# Minibinder variants against the copper chaperone PCu(A)C

The target was PCu(A)C, a copper chaperone from Leeia; the sequence used may be a single domain. The binder was a 91-residue miniprotein.

Target sequence: MKLKHLALGISALSVMTFAGAHEFKAGNLVIQHPWARESMPNMNMGAFYFKIENTGNSADTLLAVDNADVADKMQLHTNLTENGIMKMRPVTDVVIAPKSTLEFKPQSYHVMVFGIKKPMKKGDSLPITLHFKNAGDVKVEVHVEAADAMH

Starting binder: EEEEEEEEEEIERLVSLILFLLRQNGINPKDIKKLRVKNEDGRVDIFIEVEEDGKIRKFEFHSPFPGKSQEIAEAALELLKERYGLPVESN

Co-folded model of the target and the binder:
Amino acid sequence: MKLKHLALGISALSVMTFAGAHEFKAGNLVIQHPWARESMPNMNMGAFYFKIENTGNSADTLLAVDNADVADKMQLHTNLTENGIMKMRPVTDVVIAPKSTLEFKPQSYHVMVFGIKKPMKKGDSLPITLHFKNAGDVKVEVHVEAADAMH
Amino acid sequence: EEEEEEEEEEIERLVSLILFLLRQNGINPKDIKKLRVKNEDGRVDIFIEVEEDGKIRKFEFHSPFPGKSQEIAEAALELLKERYGLPVESN
């Protein structure tokens, strides 16, 4: 008689907590420290930041980020400087090279968030989905920090 | 009534976008020398010129939202001037 492997019951499937530890794994990708600043008064816009580590031998591509319960629209953006002018532009298809880490941070790659359904408050945890070409859909939790928090 | 509400929503969204861009880029409103918005066949572009310690810094942002007209974009600039004292520039 072959036991259908009951290792699922003893797997190291961690229950993710919303306090402090923010790594989210999907295949060869590790999404680290998703965060946002709390909302300004009367503002329904924001930005999300995180790191994406690709531990694999093949590139992957971040295609989109969303959650309609959190916001109407999320758009990938980057900054670049041309002829002394800082230009902020939407991007499609953000590539994470093999064996590399791509950081989303202010004045670099970031997720613009539009039409936020409820003001973000310090200490909130917001679920979002990252859509990768190869890894597929990855659910992460964005930790909302104070407006003046250091990063 | 419905069209008027949509125009007001577009105006306030553009105001919010500009204020968000100032915060995201660490721009102090007192340092702004010029703020201009251009609607070119629905594509909305925002231009900010900042003077800090005698240096000019220029910013250009492409709005993710289509705009209905230059008149609506100018209304957003007027609100920014009225509410926040920003040195808006009509175009």
């Amino acid at each position: 008689m072959k036991l259908k492997h009951l290792a699922l019951g003893i797997s190291a499937l961690s229950v993710m907590t919303f306090a402090g530890a923010h790594e989210f794994k999907a295949g060869n990708l590790v999404i680290q420290h998703p965060w946002a600043r709390e909302s300004m008064p009367n503002m329904n816009m924001g930005a999300f930041y995180f790191k994406i580590e690709n531990t694999g031998n093949s590139a992957d591509t971040l295609l989109a980020v969303d959650n309609a319960d959190v916001a109407d629209k999320m758009q990938l953006h980057t900054n670049l400087t041309e002829n002394g002018i800082m230009k902020m532009r939407p991007v499609t298809d953000v590539v994470i090279a093999p064996k590399s880490t791509l950081e989303f941070k202010p004045q670099s790659y970031h997720v613009m968030v539009f039409g936020i359904k409820k003001p973000m408050k310090k200490g909130d945890s917001l679920p979002i989905t990252l859509h990768f070409k190869n890894a597929g859909d990855v659910k992460v939790e964005v930790h909302v920090e104070a407006a003046d928090a250091m990063h | 009534e419905e069209e008027e509400e949509e125009e007001e929503e577009e105006i306030e969204r553009l105001v919010s976008l500009i204020l968000f861009l100032l915060r995201q880029n660490g721009i102090n409103p007192k340092d702004i020398k010029k703020l201009r918005v251009k609607n070119e066949d629905g594509r909305v572009d925002i231009f900010i010129e900042v003077e800090e310690d005698g240096k000019i810094r220029k910013f250009e942002f492409h709005s993710p939202f289509p705009g209905k007209s230059q008149e609506i974009a100018e209304a957003a600039l007027e609100l920014l001037k009225e509410r926040y004292g920003l040195p808006v520039e009509s175009n």

The site was a methionine-rich surface formed mostly by strands, including target M45, H77, M86, M88, M112 and F114, with loop residues M40 and M43 alongside. The binder presented its first helix, its third strand and the following loop, and that strand paired with the target backbone at M86 and M88.

All structures and binding outcomes here were computed, and none was measured. Each variant was built on the incumbent, the best design so far, and compared with it. Mutations always refer to the binder.

## 1. L17I

When introduced into the first helix, L17I had essentially no effect on predicted binding. Isoleucine lay against target M45 as leucine had, suggesting that either hydrophobic shape served. Binder Q24 gained a hydrogen bond to the backbone of target P106, without evident benefit. The starting design remained the incumbent.

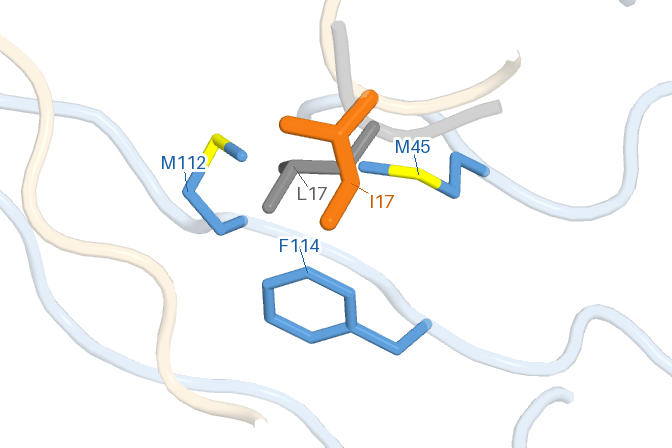
L17I near target M45, M112 and F114, with the old side chain gray, the new one orange and target residues blue. In every panel, a dashed line is a polar contact in that particular model; only those that persist from model to model count as bonds in the text.

## 2. R23M

R23M, in the same helix, was evaluated next, and the prediction was neutral. Methionine kept arginine's contact with target M40 but could not replace its hydrogen bond to the backbone of target E38. Binder Q24 also lost its bond to target H110. Neither polar contact seemed essential, and the incumbent stood.

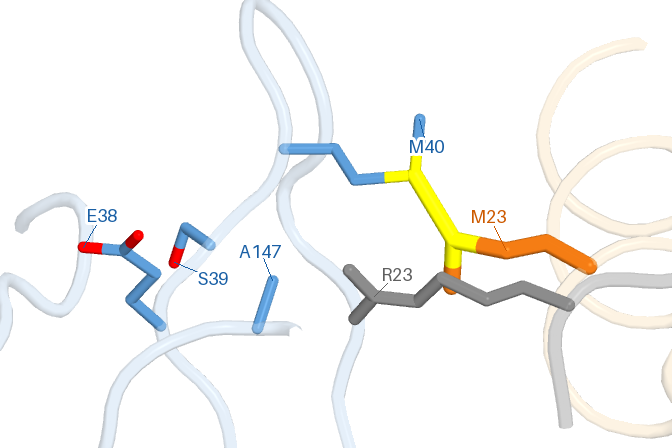
R23M with target E38, S39, M40 and A147.

## 3. F59L

With F59L in the third strand, modelled target engagement was comparable to the incumbent's. Leucine still rested on target M86, so an aromatic ring appeared unnecessary there. Binder H62 gained a backbone hydrogen bond with target M88, binder P64 shifted from target F114 to P90, and binder S16 left target M45. The mutation was not kept.

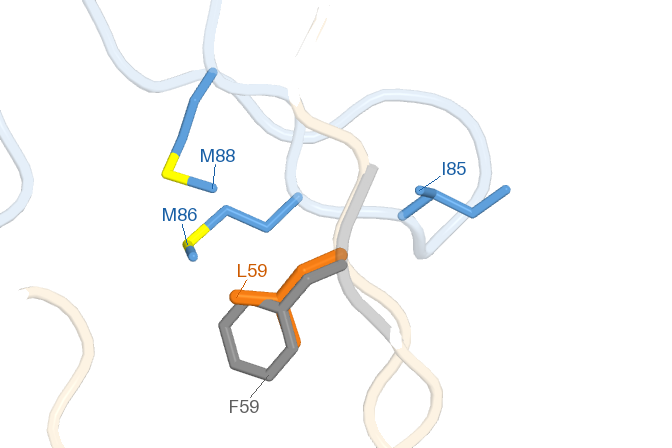
F59L beside target I85, M86 and M88.

## 4. F20K

Introducing F20K into the helix severely impaired predicted binding. Phenylalanine had covered target M43, M45, G46, A47 and M112, a broad nonpolar patch. With lysine, the binder could not be placed reliably, so its new contacts were unknown. Exchanging a flat ring for a flexible, charged side chain probably removed an anchor. The incumbent stayed.

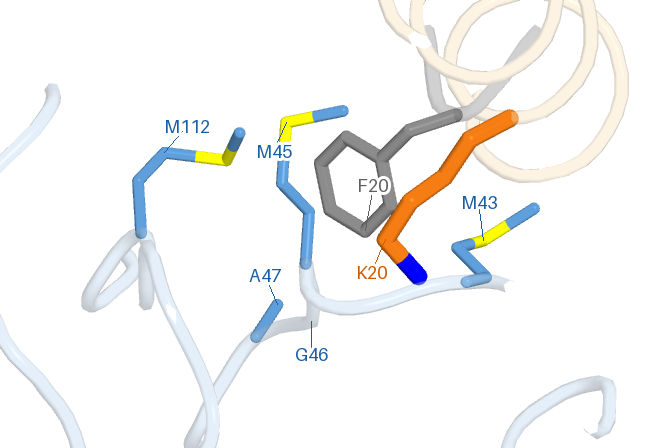
F20K with target M43, M45, G46, A47 and M112.

## 5. Q24L

For Q24L, one helical turn further along, the computed verdict was favorable. Glutamine had hydrogen-bonded to target H110, whereas leucine nestled against target M112, plausibly extending the hydrophobic surface beside binder F20. Binder E60 also gained a salt bridge with target K87 and binder H62 a hydrogen bond to target R89, while F20 lost touch with target A47. This variant became the incumbent.

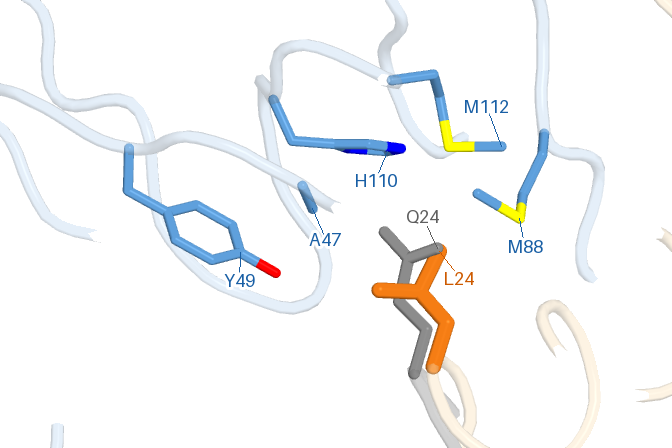
Q24L among target A47, Y49, M88, H110 and M112.

## 6. R23H and F61Y

With R23H in the helix and F61Y in the third strand, modelled engagement improved on the incumbent. Histidine preserved the contact with target M40. Tyrosine kept phenylalanine's contact with target M88 and reached target H77, adding both packing and a hydrogen bond.

Binder H62 gained a backbone bond with target M88, although the new links to target K87 and R89 disappeared. The tyrosine hydroxyl offered a plausible explanation for the gain, but neither mutation was tested alone. Both were carried into the new incumbent.

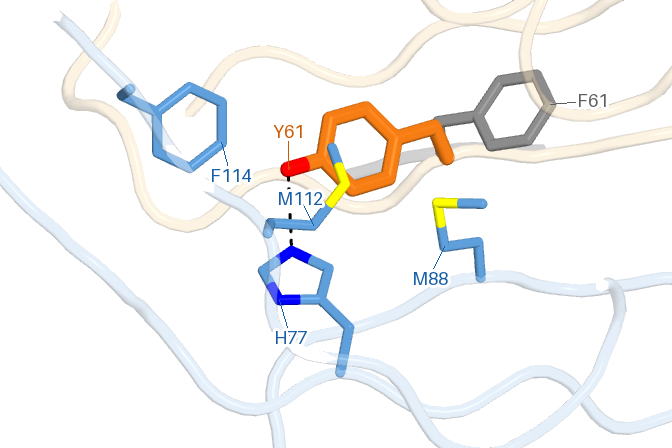
F61Y with target H77, M88, M112 and F114.

## 7. H62T

When placed in the third strand, H62T weakened predicted binding. Histidine's backbone had hydrogen-bonded with target M88, which threonine only grazed. Binder P64 also moved from target H77 and P90 to F114. Threonine generally suits strands, but here the pairing seemed to loosen at its end. H62 was retained.

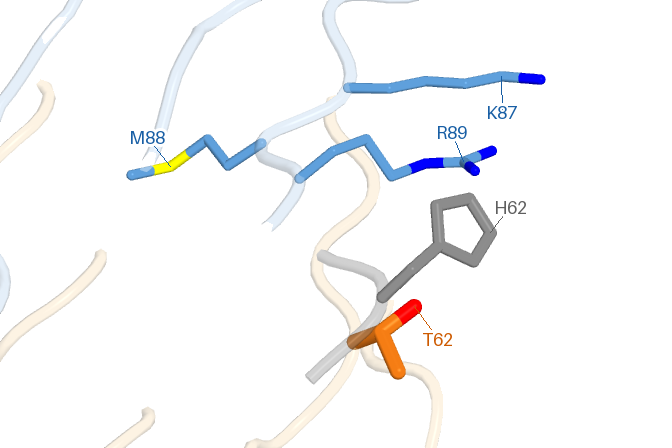
H62T beside target K87, M88 and R89.

## 8. F20N and H62V

F20N and H62V were evaluated together, and the prediction was strongly unfavorable. The smaller, polar asparagine still met target M43 and M45 but no longer reached G46 or M112. Valine touched target R89 and lacked the backbone bond with target M88, while binder R43 came near the like-charged R89. Both positions had already proved sensitive, so either mutation could have contributed. Neither was kept.

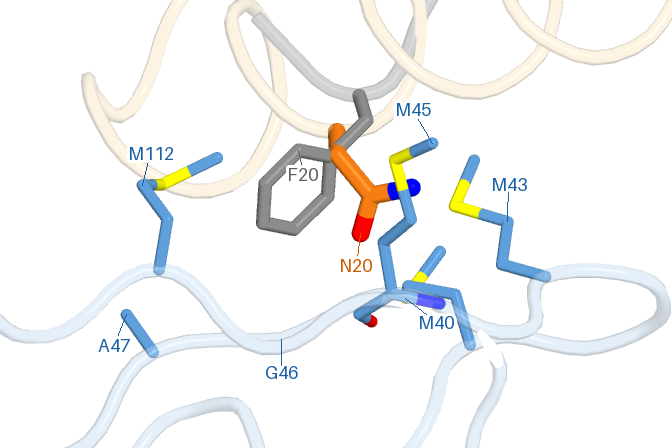
F20N with target M40, M43, M45, G46, A47 and M112.

## 9. L21I and E60K

With L21I in the helix and E60K in the strand, modelled engagement fell far below the incumbent's. Binder residue 21 made only marginal contact before and after. Lysine kept the backbone bonds with target M86 and M88 but lost target I85, and it set a positive charge against target K87. Binder Y61 also lost its hydrogen bond to target H77. Charge repulsion was a plausible cause, though not an isolated one, and the pair was dropped.

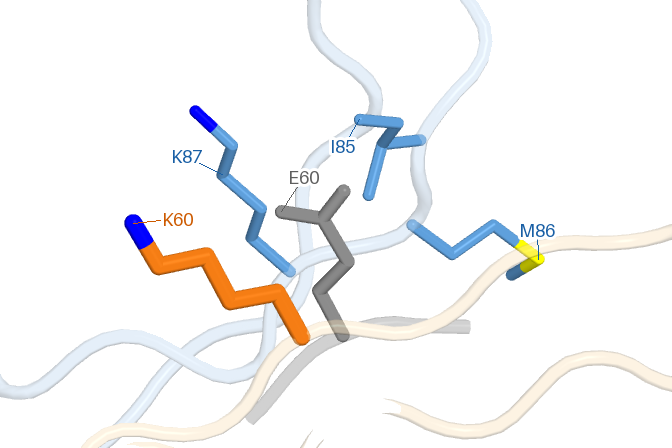
E60K beside target I85, M86 and K87.

## 10. E60A and P64F

Introducing E60A in the strand and P64F in the following loop impaired predicted binding. Alanine preserved the backbone pairing but gave up packing with target I85 and K87. Proline had sat against target Q75, H77 and P90, whereas the bulkier phenylalanine found no stable partner. The hydrogen bond from binder Y61 to target H77 again vanished. These losses could not be weighed separately, and the incumbent stood.

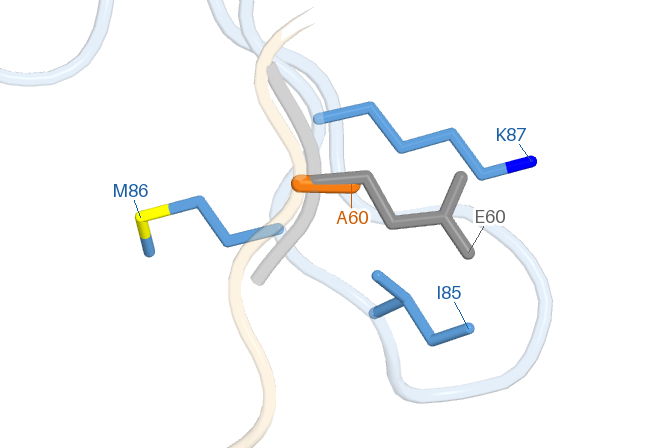
E60A with target I85, M86 and K87.

## 11. N25S

For the helix mutation N25S, the computed call was unfavorable. Asparagine had only brushed target N79, M86, M88 and Q107, and the shorter serine brushed just M88 and Q107. Such faint contacts did not clearly explain the decline. N25 was kept.

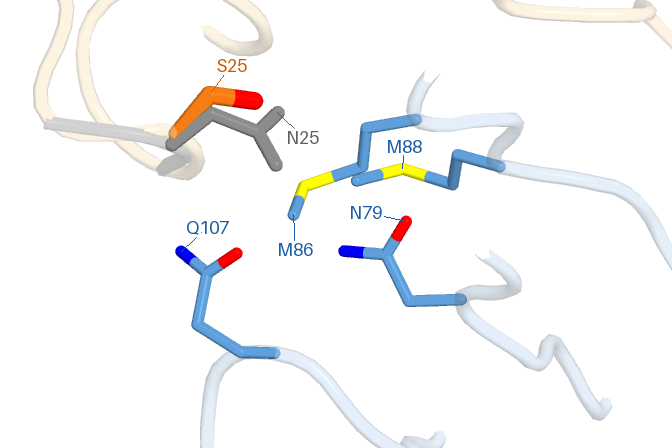
N25S near target N79, M86, M88 and Q107.

## 12. N25Q and K58A

With N25Q in the helix and K58A in the strand, modelled engagement was reduced. Residue 25 gained a hydrogen bond from its backbone to target Q107. Alanine, like lysine, touched target I85 and paired with the backbone of target M86. Binder P64 lost contact with target H77, but the contacts gave no clear explanation. The incumbent was unchanged.

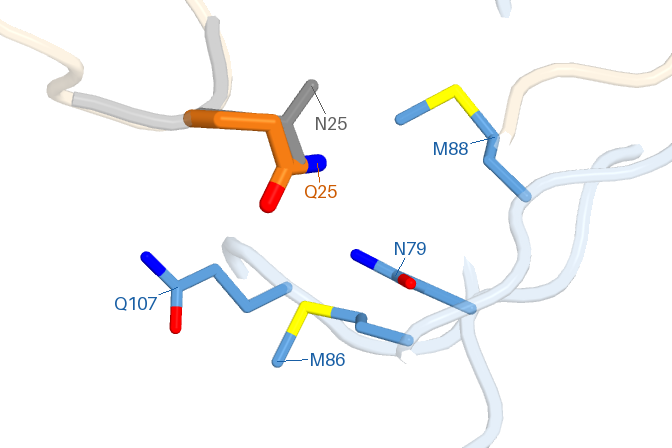
N25Q with target N79, M86, M88 and Q107.

## 13. L24A

When introduced into the helix, L24A greatly weakened predicted binding. In the incumbent, leucine lay against target M88 and M112. Alanine reached neither, and a hydrogen bond from its backbone to target Y49 apparently could not compensate. Binder P64 and F65 also lost loop contacts. A methyl group seemed too small for this space, and L24 stayed.

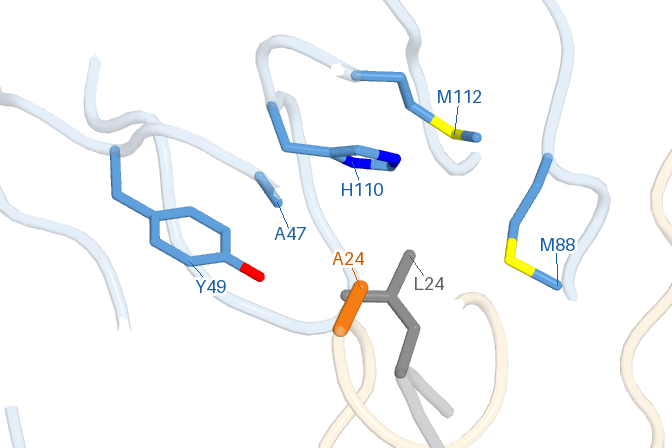
L24A among target A47, Y49, M88, H110 and M112.

## 14. L24Y

L24Y was evaluated at the same position, and the prediction was strongly unfavorable. Tyrosine pressed against target Y49, M88 and H110 and hydrogen-bonded with target Q107 and H110, but it lost leucine's contact with target M112. Taken with glutamine and alanine, this suggested that a medium-sized nonpolar side chain reaching M112 mattered more than extra hydrogen bonds. Leucine was retained.

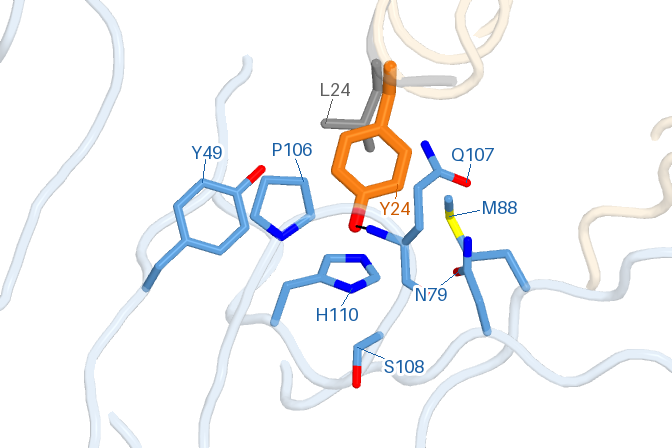
L24Y with target Y49, N79, M88, P106, Q107, S108 and H110.

## 15. F20H and Y61Q

With F20H in the helix and Y61Q in the strand, modelled engagement was far poorer than the incumbent's. Histidine touched the same target residues as phenylalanine, but its polar ring may have suited the methionines less well. Glutamine kept target M88 while losing both the packing and the hydrogen bond with target H77. The cost could not be assigned to either mutation, and both were discarded.

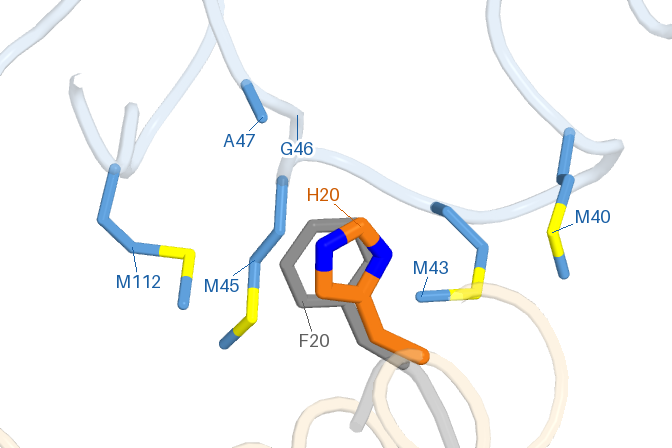
F20H with target M40, M43, M45, G46, A47 and M112.

## 16. R13F

Introducing R13F early in the helix improved predicted binding. Arginine had only skimmed target M45, whereas phenylalanine settled against it, with no other contacts gained or lost. Aromatic rings pair well with methionine, and this one probably extended the nonpolar face formed by binder L17 and F20. The variant became the incumbent.

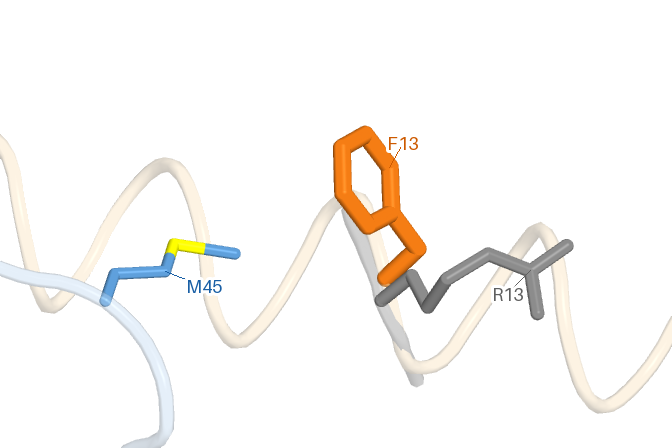
R13F beside target M45.

## The final design

The best design carried R13F, R23H, Q24L and F61Y. Its predicted binding was far better than the starting design's, and its interface was modelled with confidence.

Final binder: EEEEEEEEEEIEFLVSLILFLLHLNGINPKDIKKLRVKNEDGRVDIFIEVEEDGKIRKFEYHSPFPGKSQEIAEAALELLKERYGLPVESN

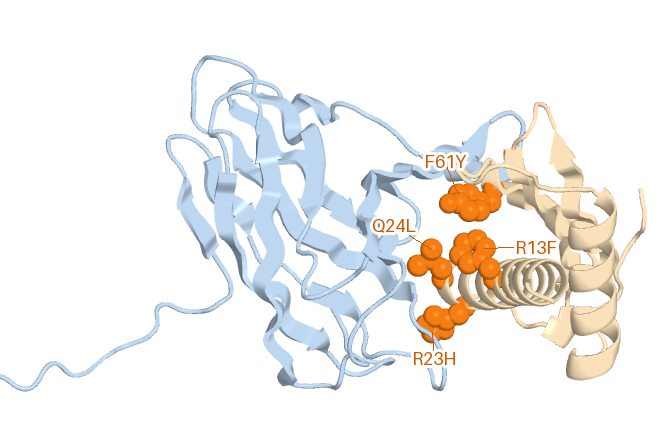
The whole final complex, with the target pale blue, the binder pale orange and the side chains that differ from the start as orange spheres.

## What this target wants from a binder

The predictions favored a hydrophobic helix face over the target's methionines. That meant phenylalanine at binder position 20 across target M43, M45 and M112, another at 13 against M45, and leucine at 24 between M88 and M112. Leucine and isoleucine served equally at binder position 17, as did phenylalanine and leucine at 59, while 23 tolerated several side chains against target M40.

They also favored strand pairing with target M86 and M88 through binder K58, E60 and H62. The best design paired this with binder Y61 reaching target H77 and a compact P64 in the loop, although the evidence for E60, Y61 and P64 came only from double mutations.

On these predictions, a binder should avoid charged or polar side chains at position 20, very small or bulky ones at 24, β-branched ones at 62, replacement of N25, and probably a positive charge at 60 beside target K87.